# Side-chain substitutions in a minibinder against a Staphylococcus AP2 domain-containing protein

The target, an AP2 domain-containing protein from Staphylococcus, or possibly one domain of it: MTWKSKDLTKKQFGNLIIIGDTGKRNSNGNKIYLARDIESGELVEGVSRHFINGERTGYRGSQKHKFVSGEIIRKVRLSLDEKQEIQRTIKAKITSYKKSKGYYYDKSRKKWTSSIMIGRKKKHLGRYETEQQAIEARQKAVDEQIKILEKQLEEL

The starting 91-residue minibinder: SSGYRRKLFDMFVDEFGEEDREQIEALLSNEKIFKELMKILEPDDVKTPDELYDFLKYLEIVNPYMLDVVLDKINDFLDKLKDPEFYAQFQ

Backbone model:
């Protein structure tokens, strides 16, 4: 039995129709095809296995369970590769600091606890006798982090 | 079901600290509490702690800034669970 690569041109996989071979190859030498989403008109590239195995289907919402990683990765990677989308995400973090609370009353210790999320870690800012002290500790840390994030925005 | 839940538990304790251990356990073991968090996060097709773990690990790769925003929201929810009046709603 002779082994041959499959020609997927004009075949449809979910919402994607294969336009053709791009002439590109991945690092393993596999053909990279170009596909078009028949609803959005968006173009996506992939190797035959991605389409055949349902890893790329173009489906949205509740239909996306077996396509989730492929479509989310493509959309989010395009966002991460664009300076404006990185800026939008940093601005969202600044907004999150302004909206989040970060203090609460600890009944077992009879004190107000203050904290902040930095670098995916919760940092304790202290325990205080009054709510106002915990608020002020939180606000000082938030202001410092917002300054750092604003500098990051300027350096993009 | 215990493998991914244990990984998510360990991840959250490392991120949010030992003082949140009780709230993290409640979040991952109580379906009413977990569903309340999912109303806040509104992630696509995430209904279980295992799916939440996969979603967070995916964000870590493709959008770490959005992961930071999501972790802030989870942290605020964990702090809110420390309020006995709020916690009692899920008993």

The site joins a helical face of the target, including Ile86, Thr89, Ala92 and Lys93, to strands and a loop carrying Tyr104, Met117 and the basic run Arg120, Lys121 and Lys122. Binder helix 5 spans both regions, with further contacts from helices 1, 2 and 4.

All structures and binding effects here come from computation, not measurement. Each candidate is built on, and compared with, the best design so far, called the reference.

1. Asp44Pro/Asn75Asp changes a loop aspartate with no lasting contact and a helix 5 asparagine that touches target Met117 and hydrogen-bonds to Lys122. Against the target, the pair makes for a far worse predicted binder. No reliable complex emerges, so a proline-strained loop and a poorly accommodated charge beside Met117 are only possible explanations.

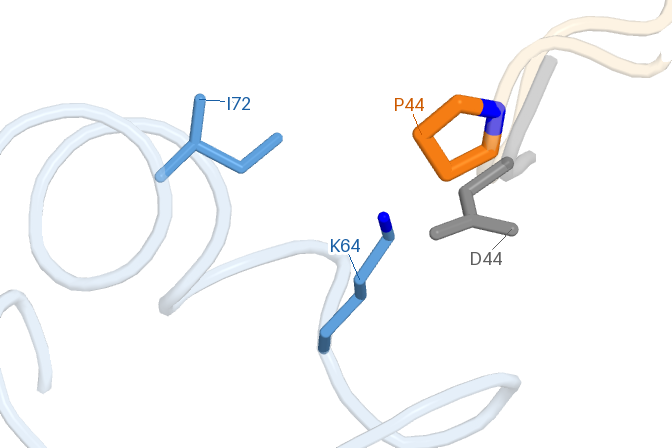
Asp44Pro is overlaid on the reference complex near target Lys64 and Ile72, with the old side chain gray, the new one orange and target residues blue. Each close-up shows one of several predicted models, with close polar atoms joined by dashes; the text follows the consensus of the predictions, so the two can differ.

2. Phe16Ile/Lys82Arg replaces a helix 1 ring resting on target Met117 and a helix 5 lysine that hydrogen-bonds to target Tyr104, near the like-charged Lys122. With both, the binder likely ranks below the reference. The Met117 and Tyr104 contacts persist, but the binder moves and its Asp68 loses a salt bridge to target Arg120, which may contribute.

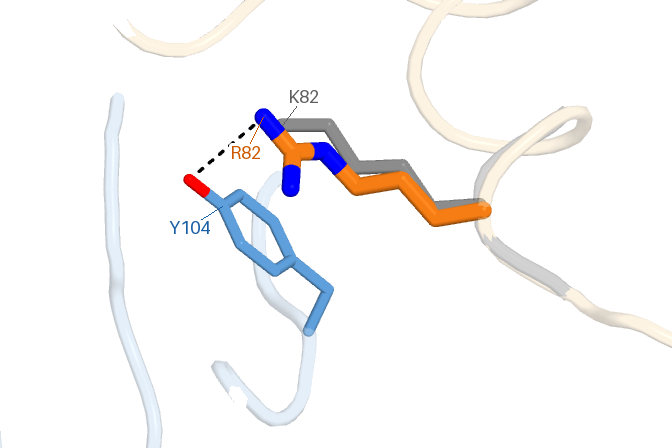
Lys82Arg is shown beside target Tyr104.

3. Asp14Arg/Pro64Gln alters the helix 1 salt-bridge partner of target Lys121 and a helix 5 proline grazing target Arg120. Once these are introduced, predicted binding becomes weaker. Both new residues only brush those partners. Exchanging an attractive charge for a repulsive one is a plausible cost, though losing the proline could also matter.

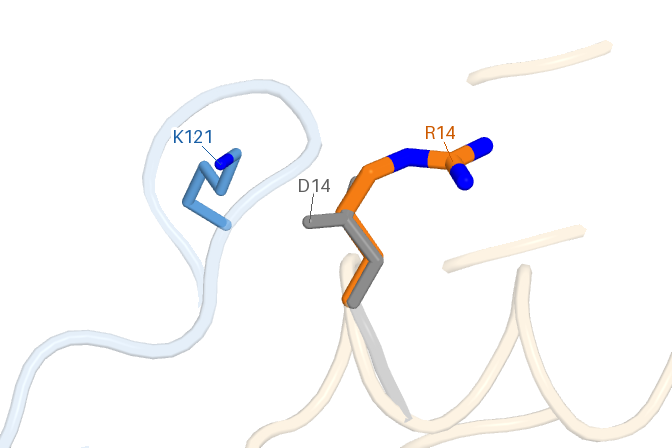
Asp14Arg is shown beside target Lys121.

4. Tyr65Gln/Val69Gln changes two helix 5 residues, the first lying against target Ile86, Thr89 and Ile90, the second against Ala92 and Lys93. Under these substitutions, the interface is expected to become much weaker. The binder cannot be placed with confidence; polar amides probably suit this largely nonpolar face poorly.

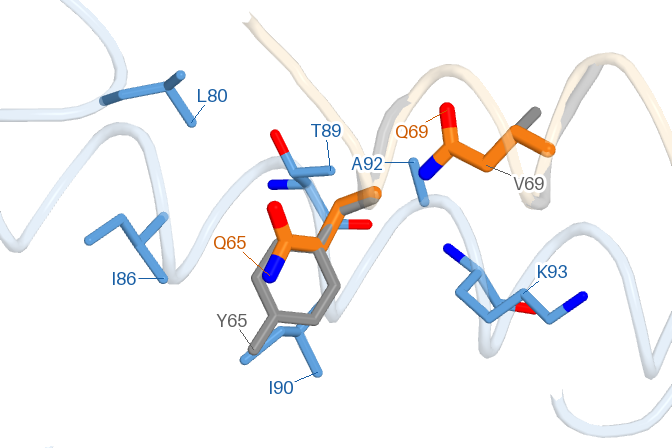
Tyr65Gln/Val69Gln is overlaid on the reference complex near target Ile86, Thr89, Ile90, Ala92 and Lys93.

5. Glu15Ile/Pro84Trp replaces a helix 1 glutamate, which touches target Arg120 and shares a backbone hydrogen bond with Lys122, and a helix 6 proline against target Lys107. Taken together, they appear to favor predicted binding greatly, and this candidate becomes the reference. The binder repositions, Ile15 keeps the backbone bond, and Trp84 finds no regular partner. These contacts do not explain the gain.

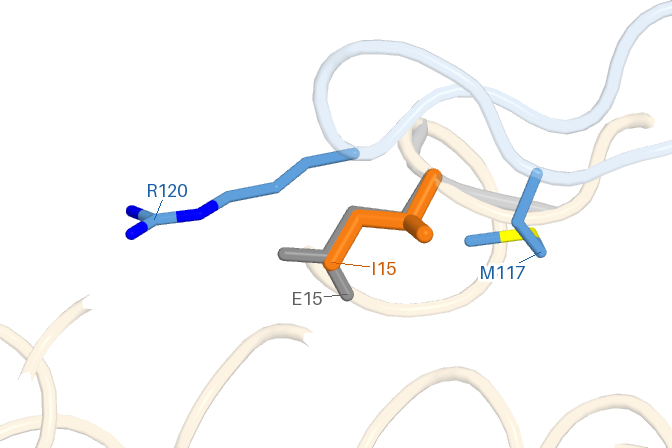
Glu15Ile is shown with target Met117 and Arg120.

6. Val62Asn/Tyr65Phe changes a helix 4 valine without a stable contact and the tyrosine covering target Ile86, Thr89 and Ile90. The pair makes for a worse binder in the model. Phe65 covers the same residues and Asn62 stays unengaged, so the cost could lie in the missing hydroxyl or in asparagine's low helix preference.

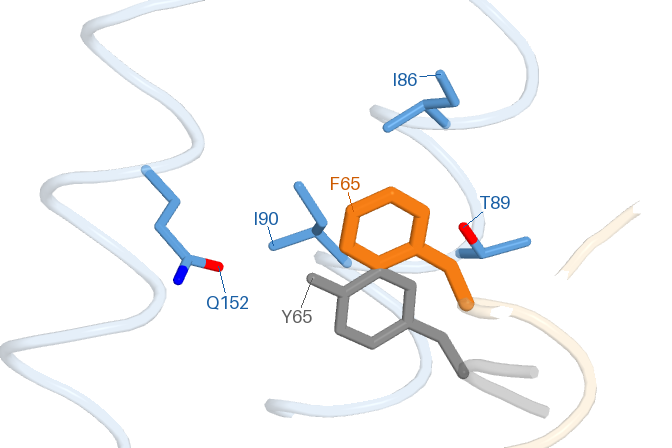
Tyr65Phe is shown with target Ile86, Thr89, Ile90 and Gln152.

7. Val62Asn/Asp72Glu repeats the valine substitution and lengthens a helix 5 aspartate that pairs with target Lys93 and hydrogen-bonds to Ser96. With these, the binder likely ranks below the reference. Glu72 reaches instead to target Ser100, Met117 and Arg138, forming a salt bridge with the last. Asn62, shared with the previous candidate, is a suspect, but its effect is not isolated.

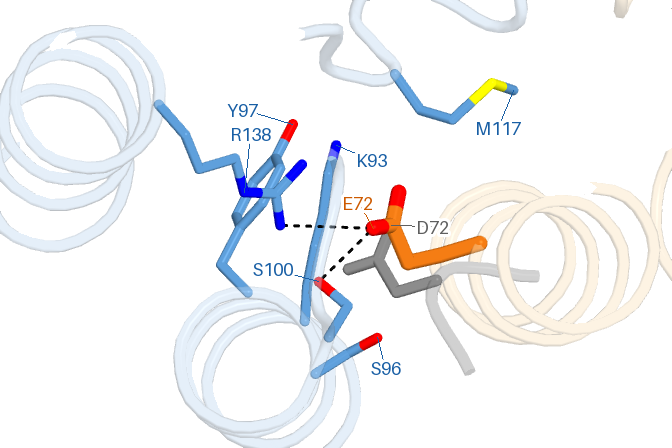
Asp72Glu is shown among target Lys93, Ser96, Ser100, Met117 and Arg138.

8. Asp54Ile/Asp72Met replaces that same aspartate and another, on helix 4, that touches target Ile19 and pairs with Arg36. Once both are introduced, the binder is predicted to bind more tightly, and they are carried forward. Met72 lies against target Lys93, Ser96 and Tyr97, while binder Asp68 takes over the Lys93 salt bridge. Ile54 merely skims target Gln12. Nonpolar packing by methionine is an appealing explanation, though either substitution could be responsible.

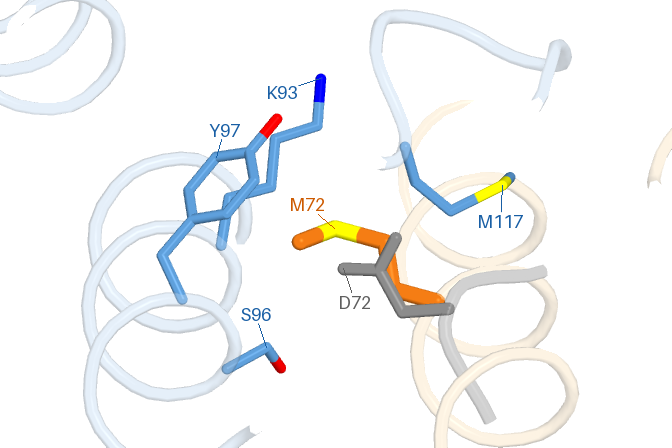
Asp72Met is shown among target Lys93, Ser96, Tyr97 and Met117.

9. Leu67Lys/Met72Gln changes a helix 5 leucine resting on target Arg120 and the methionine against Lys93, Ser96 and Tyr97. Under this pair, the modelled interface becomes much weaker. Lys67 brings positive charge beside Arg120, and Gln72 leaves methionine's partners for target Met117. Repulsion and lost packing may both contribute.

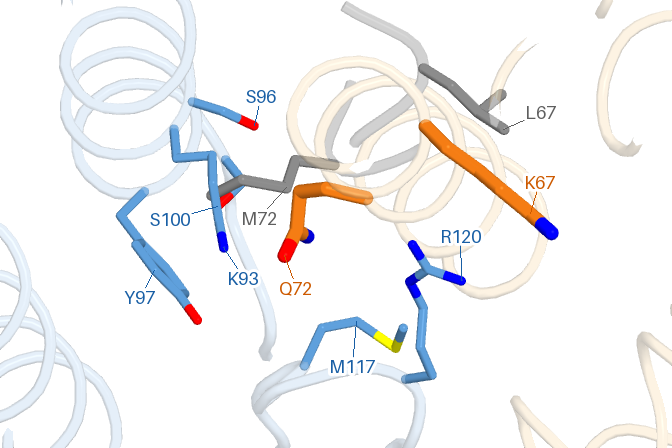
Leu67Lys/Met72Gln is shown with target Lys93, Tyr97, Met117 and Arg120.

10. Tyr58Phe/Leu67Ile alters a helix 4 tyrosine touching target Thr9 and Lys10, plus the leucine on target Arg120. Together they appear to disfavor predicted binding strongly. No dependable bound arrangement is available to explain this, although even these conservative changes remove a hydroxyl and put a branch next to the helix backbone.

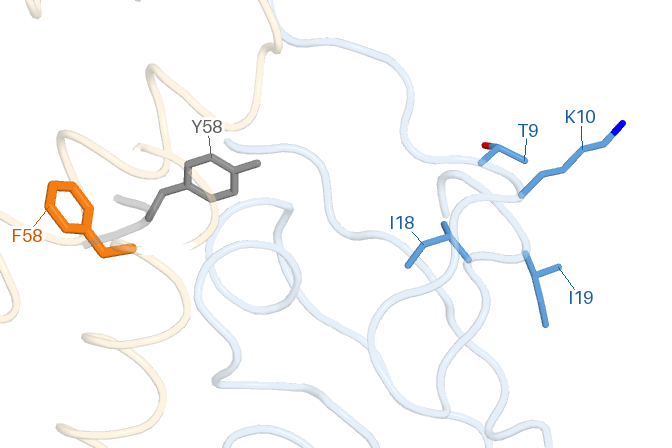
Tyr58Phe is overlaid on the reference complex near target Thr9, Lys10, Ile18 and Ile19.

11. Val69Phe/Met72Lys replaces the valine on target Ala92 and the methionine against Lys93, Ser96 and Tyr97. Against the target, this makes for a far worse computed binder. Phe69 still meets Ala92, but Lys72 retains only Tyr97. The ring may crowd the helices, and lysine may be unwelcome near target Lys93.

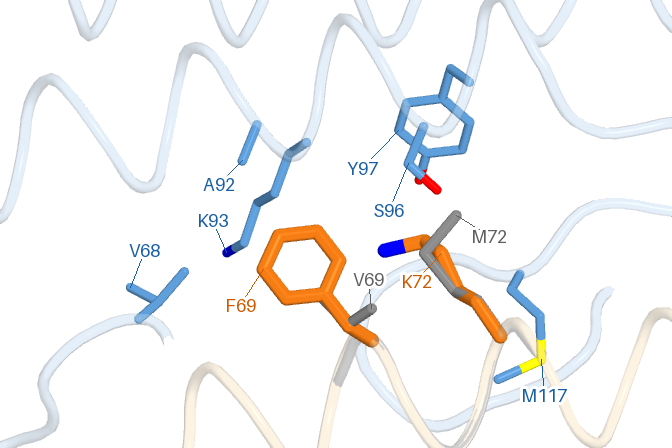
Val69Phe/Met72Lys is shown with target Ala92, Lys93, Ser96 and Tyr97.

12. Tyr4Arg/Ile54Arg changes a helix 1 tyrosine hydrogen-bonded to target Gln12 and the isoleucine skimming that same residue. With these, the binder likely ranks alongside the reference, which is retained. Arg4 pairs with target Glu39, while Arg54 touches target Ile38 and hydrogen-bonds to Tyr59 and the Gly14 backbone. The cost of desolvating and ordering two arginines may offset these contacts.

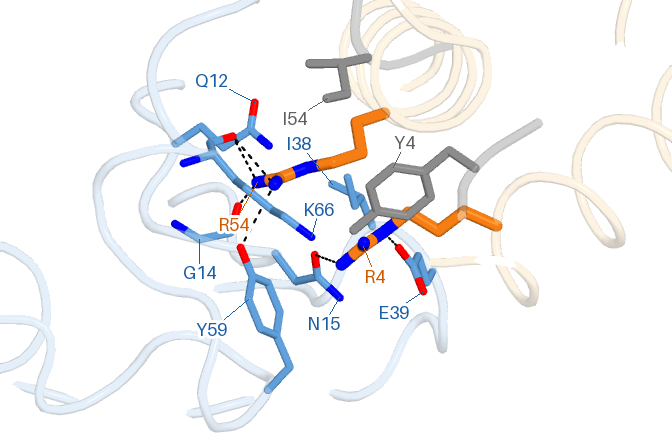
Tyr4Arg/Ile54Arg is shown with target Gln12, Gly14, Ile38, Glu39 and Tyr59.

13. Val46Ile enlarges a loop residue that has no consistent target contact. Taken on its own, it appears to favor binding in the model, and it joins the reference. Ile46 only grazes target Ile72, but the binder resettles and its Phe55 and Leu59 meet target Val76. The benefit may therefore be indirect, through helix 4 packing.

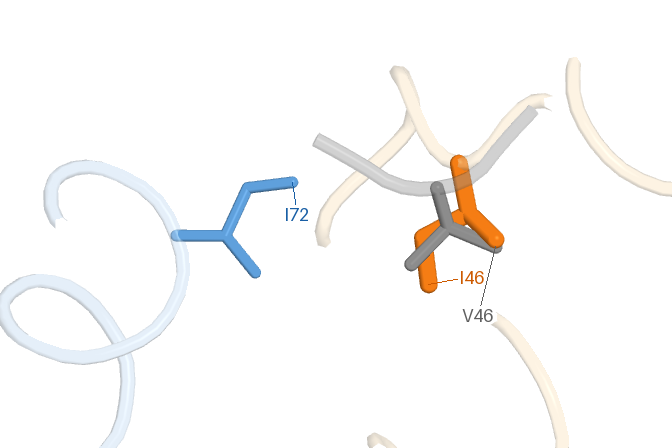
Val46Ile is shown beside target Ile72.

14. Ile61Tyr/Asp68Leu replaces an unengaged helix 4 isoleucine and the helix 5 aspartate bridging target Lys93 and Arg120. Under these substitutions, the interface is expected to weaken sharply. Tyr61 gains no partner, Leu68 just brushes target Lys93 and Gly119, and binder Phe55 and Leu59 leave target Val76. Losing the salt bridges is a likely contributor.

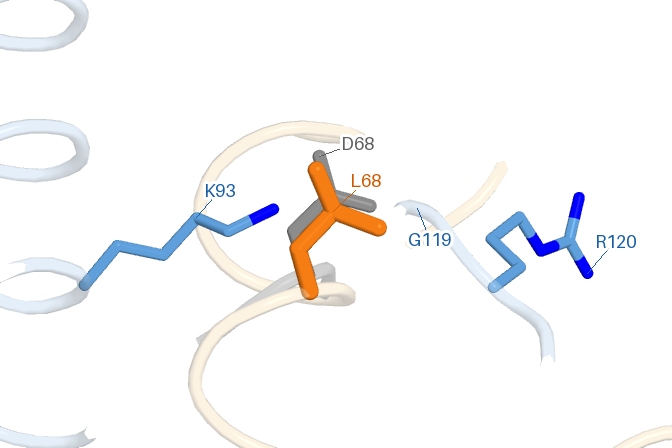
Asp68Leu is shown with target Lys93, Gly119 and Arg120.

15. Pro64Asn/Asp79Asn alters the proline whose backbone now hydrogen-bonds to target Arg120 and a helix 5 aspartate paired with target Lys122. Once they are introduced, predicted binding becomes far weaker. Asn64 adds contact with Arg120, Asn79 touches target Tyr104 and trades the salt bridge for a hydrogen bond, and binder Phe55 loses target Ile72 and Val76. Hydrogen bonds apparently cannot compensate for the lost charge, rigidity or packing.

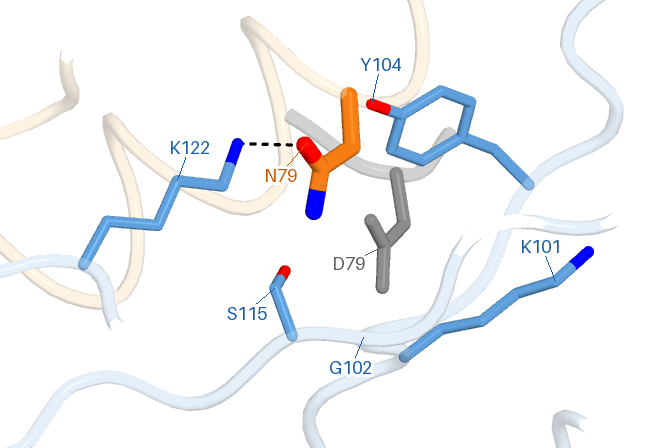
Asp79Asn is shown with target Tyr104, Ser115 and Lys122.

16. Ser1Gln changes the binder's first residue, which makes no sustained contact. It makes for an essentially unchanged predicted binder and is not kept. Gln1 is equally unengaged, which probably explains the result.

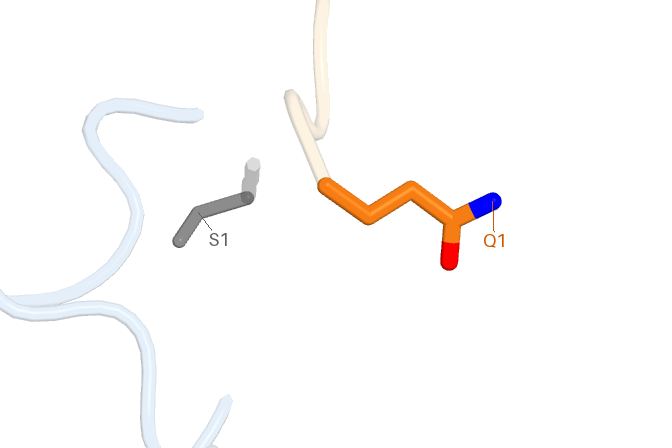
Ser1Gln is shown with no target residue near enough to draw.

17. Met72Trp enlarges the residue now lying against target Lys93 and Tyr97. With it, the binder likely ranks level with the reference, so methionine stays. Trp72 keeps both partners, adds target Ser96 and Met117, and hydrogen-bonds to the Gly119 backbone. The site seems to accept a large ring without rewarding it.

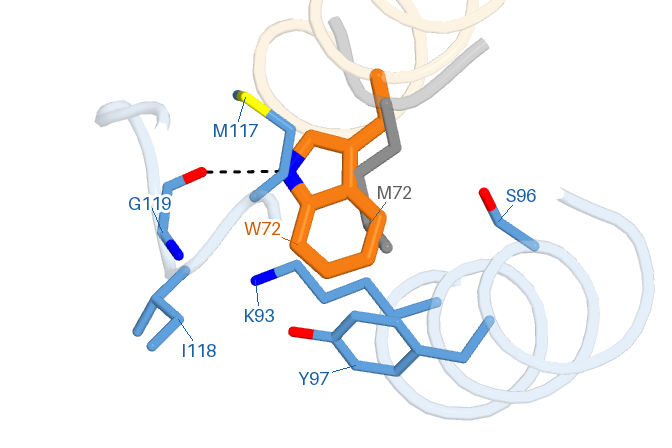
Met72Trp is shown among target Lys93, Ser96, Tyr97, Met117 and Gly119.

18. Ile15Phe/Ile61Glu replaces the isoleucine whose backbone bonds to target Lys122 and the unengaged one on helix 4. As a pair, they appear to disfavor predicted binding. Phe15 keeps the bond and touches target Arg120, while Glu61 has no partner. Binder Glu60 gains a salt bridge to Arg120, but binder Asn75 loses packing against Lys122. These mixed changes give no clear cause.

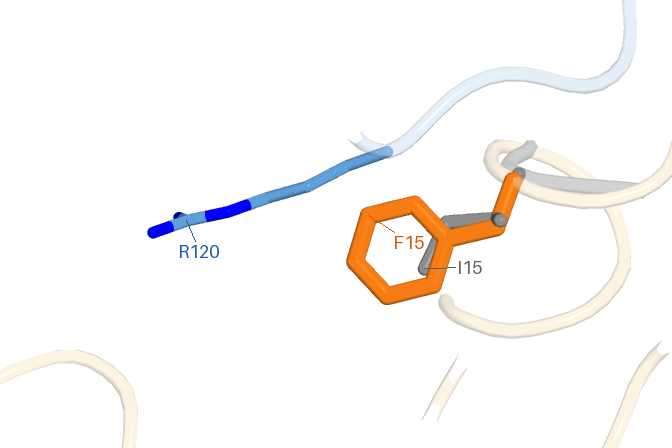
Ile15Phe is shown beside target Arg120.

The best design overall is candidate 13, which carries Glu15Ile/Val46Ile/Asp54Ile/Asp72Met/Pro84Trp and is predicted to bind far better than the start, with a confidently modelled interface.

Its sequence: SSGYRRKLFDMFVDIFGEEDREQIEALLSNEKIFKELMKILEPDDIKTPDELYIFLKYLEIVNPYMLDVVLMKINDFLDKLKDWEFYAQFQ

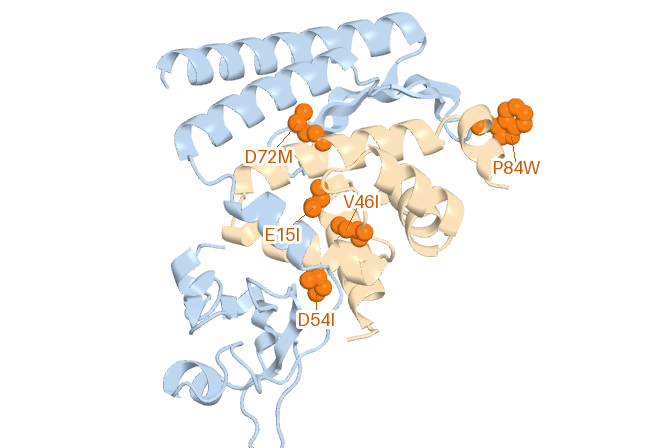
The whole final complex is shown with the target pale blue, the binder pale orange and side chains that differ from the start as orange spheres.

The predictions favor a binder whose helix 5 offers acids to the target's basic residues and nonpolar groups to its helical face. Binder Asp68 pairs with target Lys93 and Arg120, and binder Asp79 and the neutral Asn75 engage target Lys122. From helices 1 and 2, Asp14, Glu19 and Asp20 meet target Lys121, Arg127 and Lys122, respectively.

For packing, the favored binder has Tyr65 over target Ile86 and Thr89, a small Val69 against Ala92, Leu67 along Arg120, and methionine or tryptophan at 72 beside Tyr97. Isoleucine at binder position 46 seems to help Phe55 and Leu59 reach target Val76, although helix 4's partners vary between models. Ile15 and Trp84 are supported only as a pair, as is the gain from Ile54 and Met72.

The predictions argue against positive charge at binder positions 14, 67 and 72, glutamines at 65 and 69, and removing the acids at 68 and 79, though each warning rests on paired substitutions. They also give no reason to pursue extra contacts for their own sake.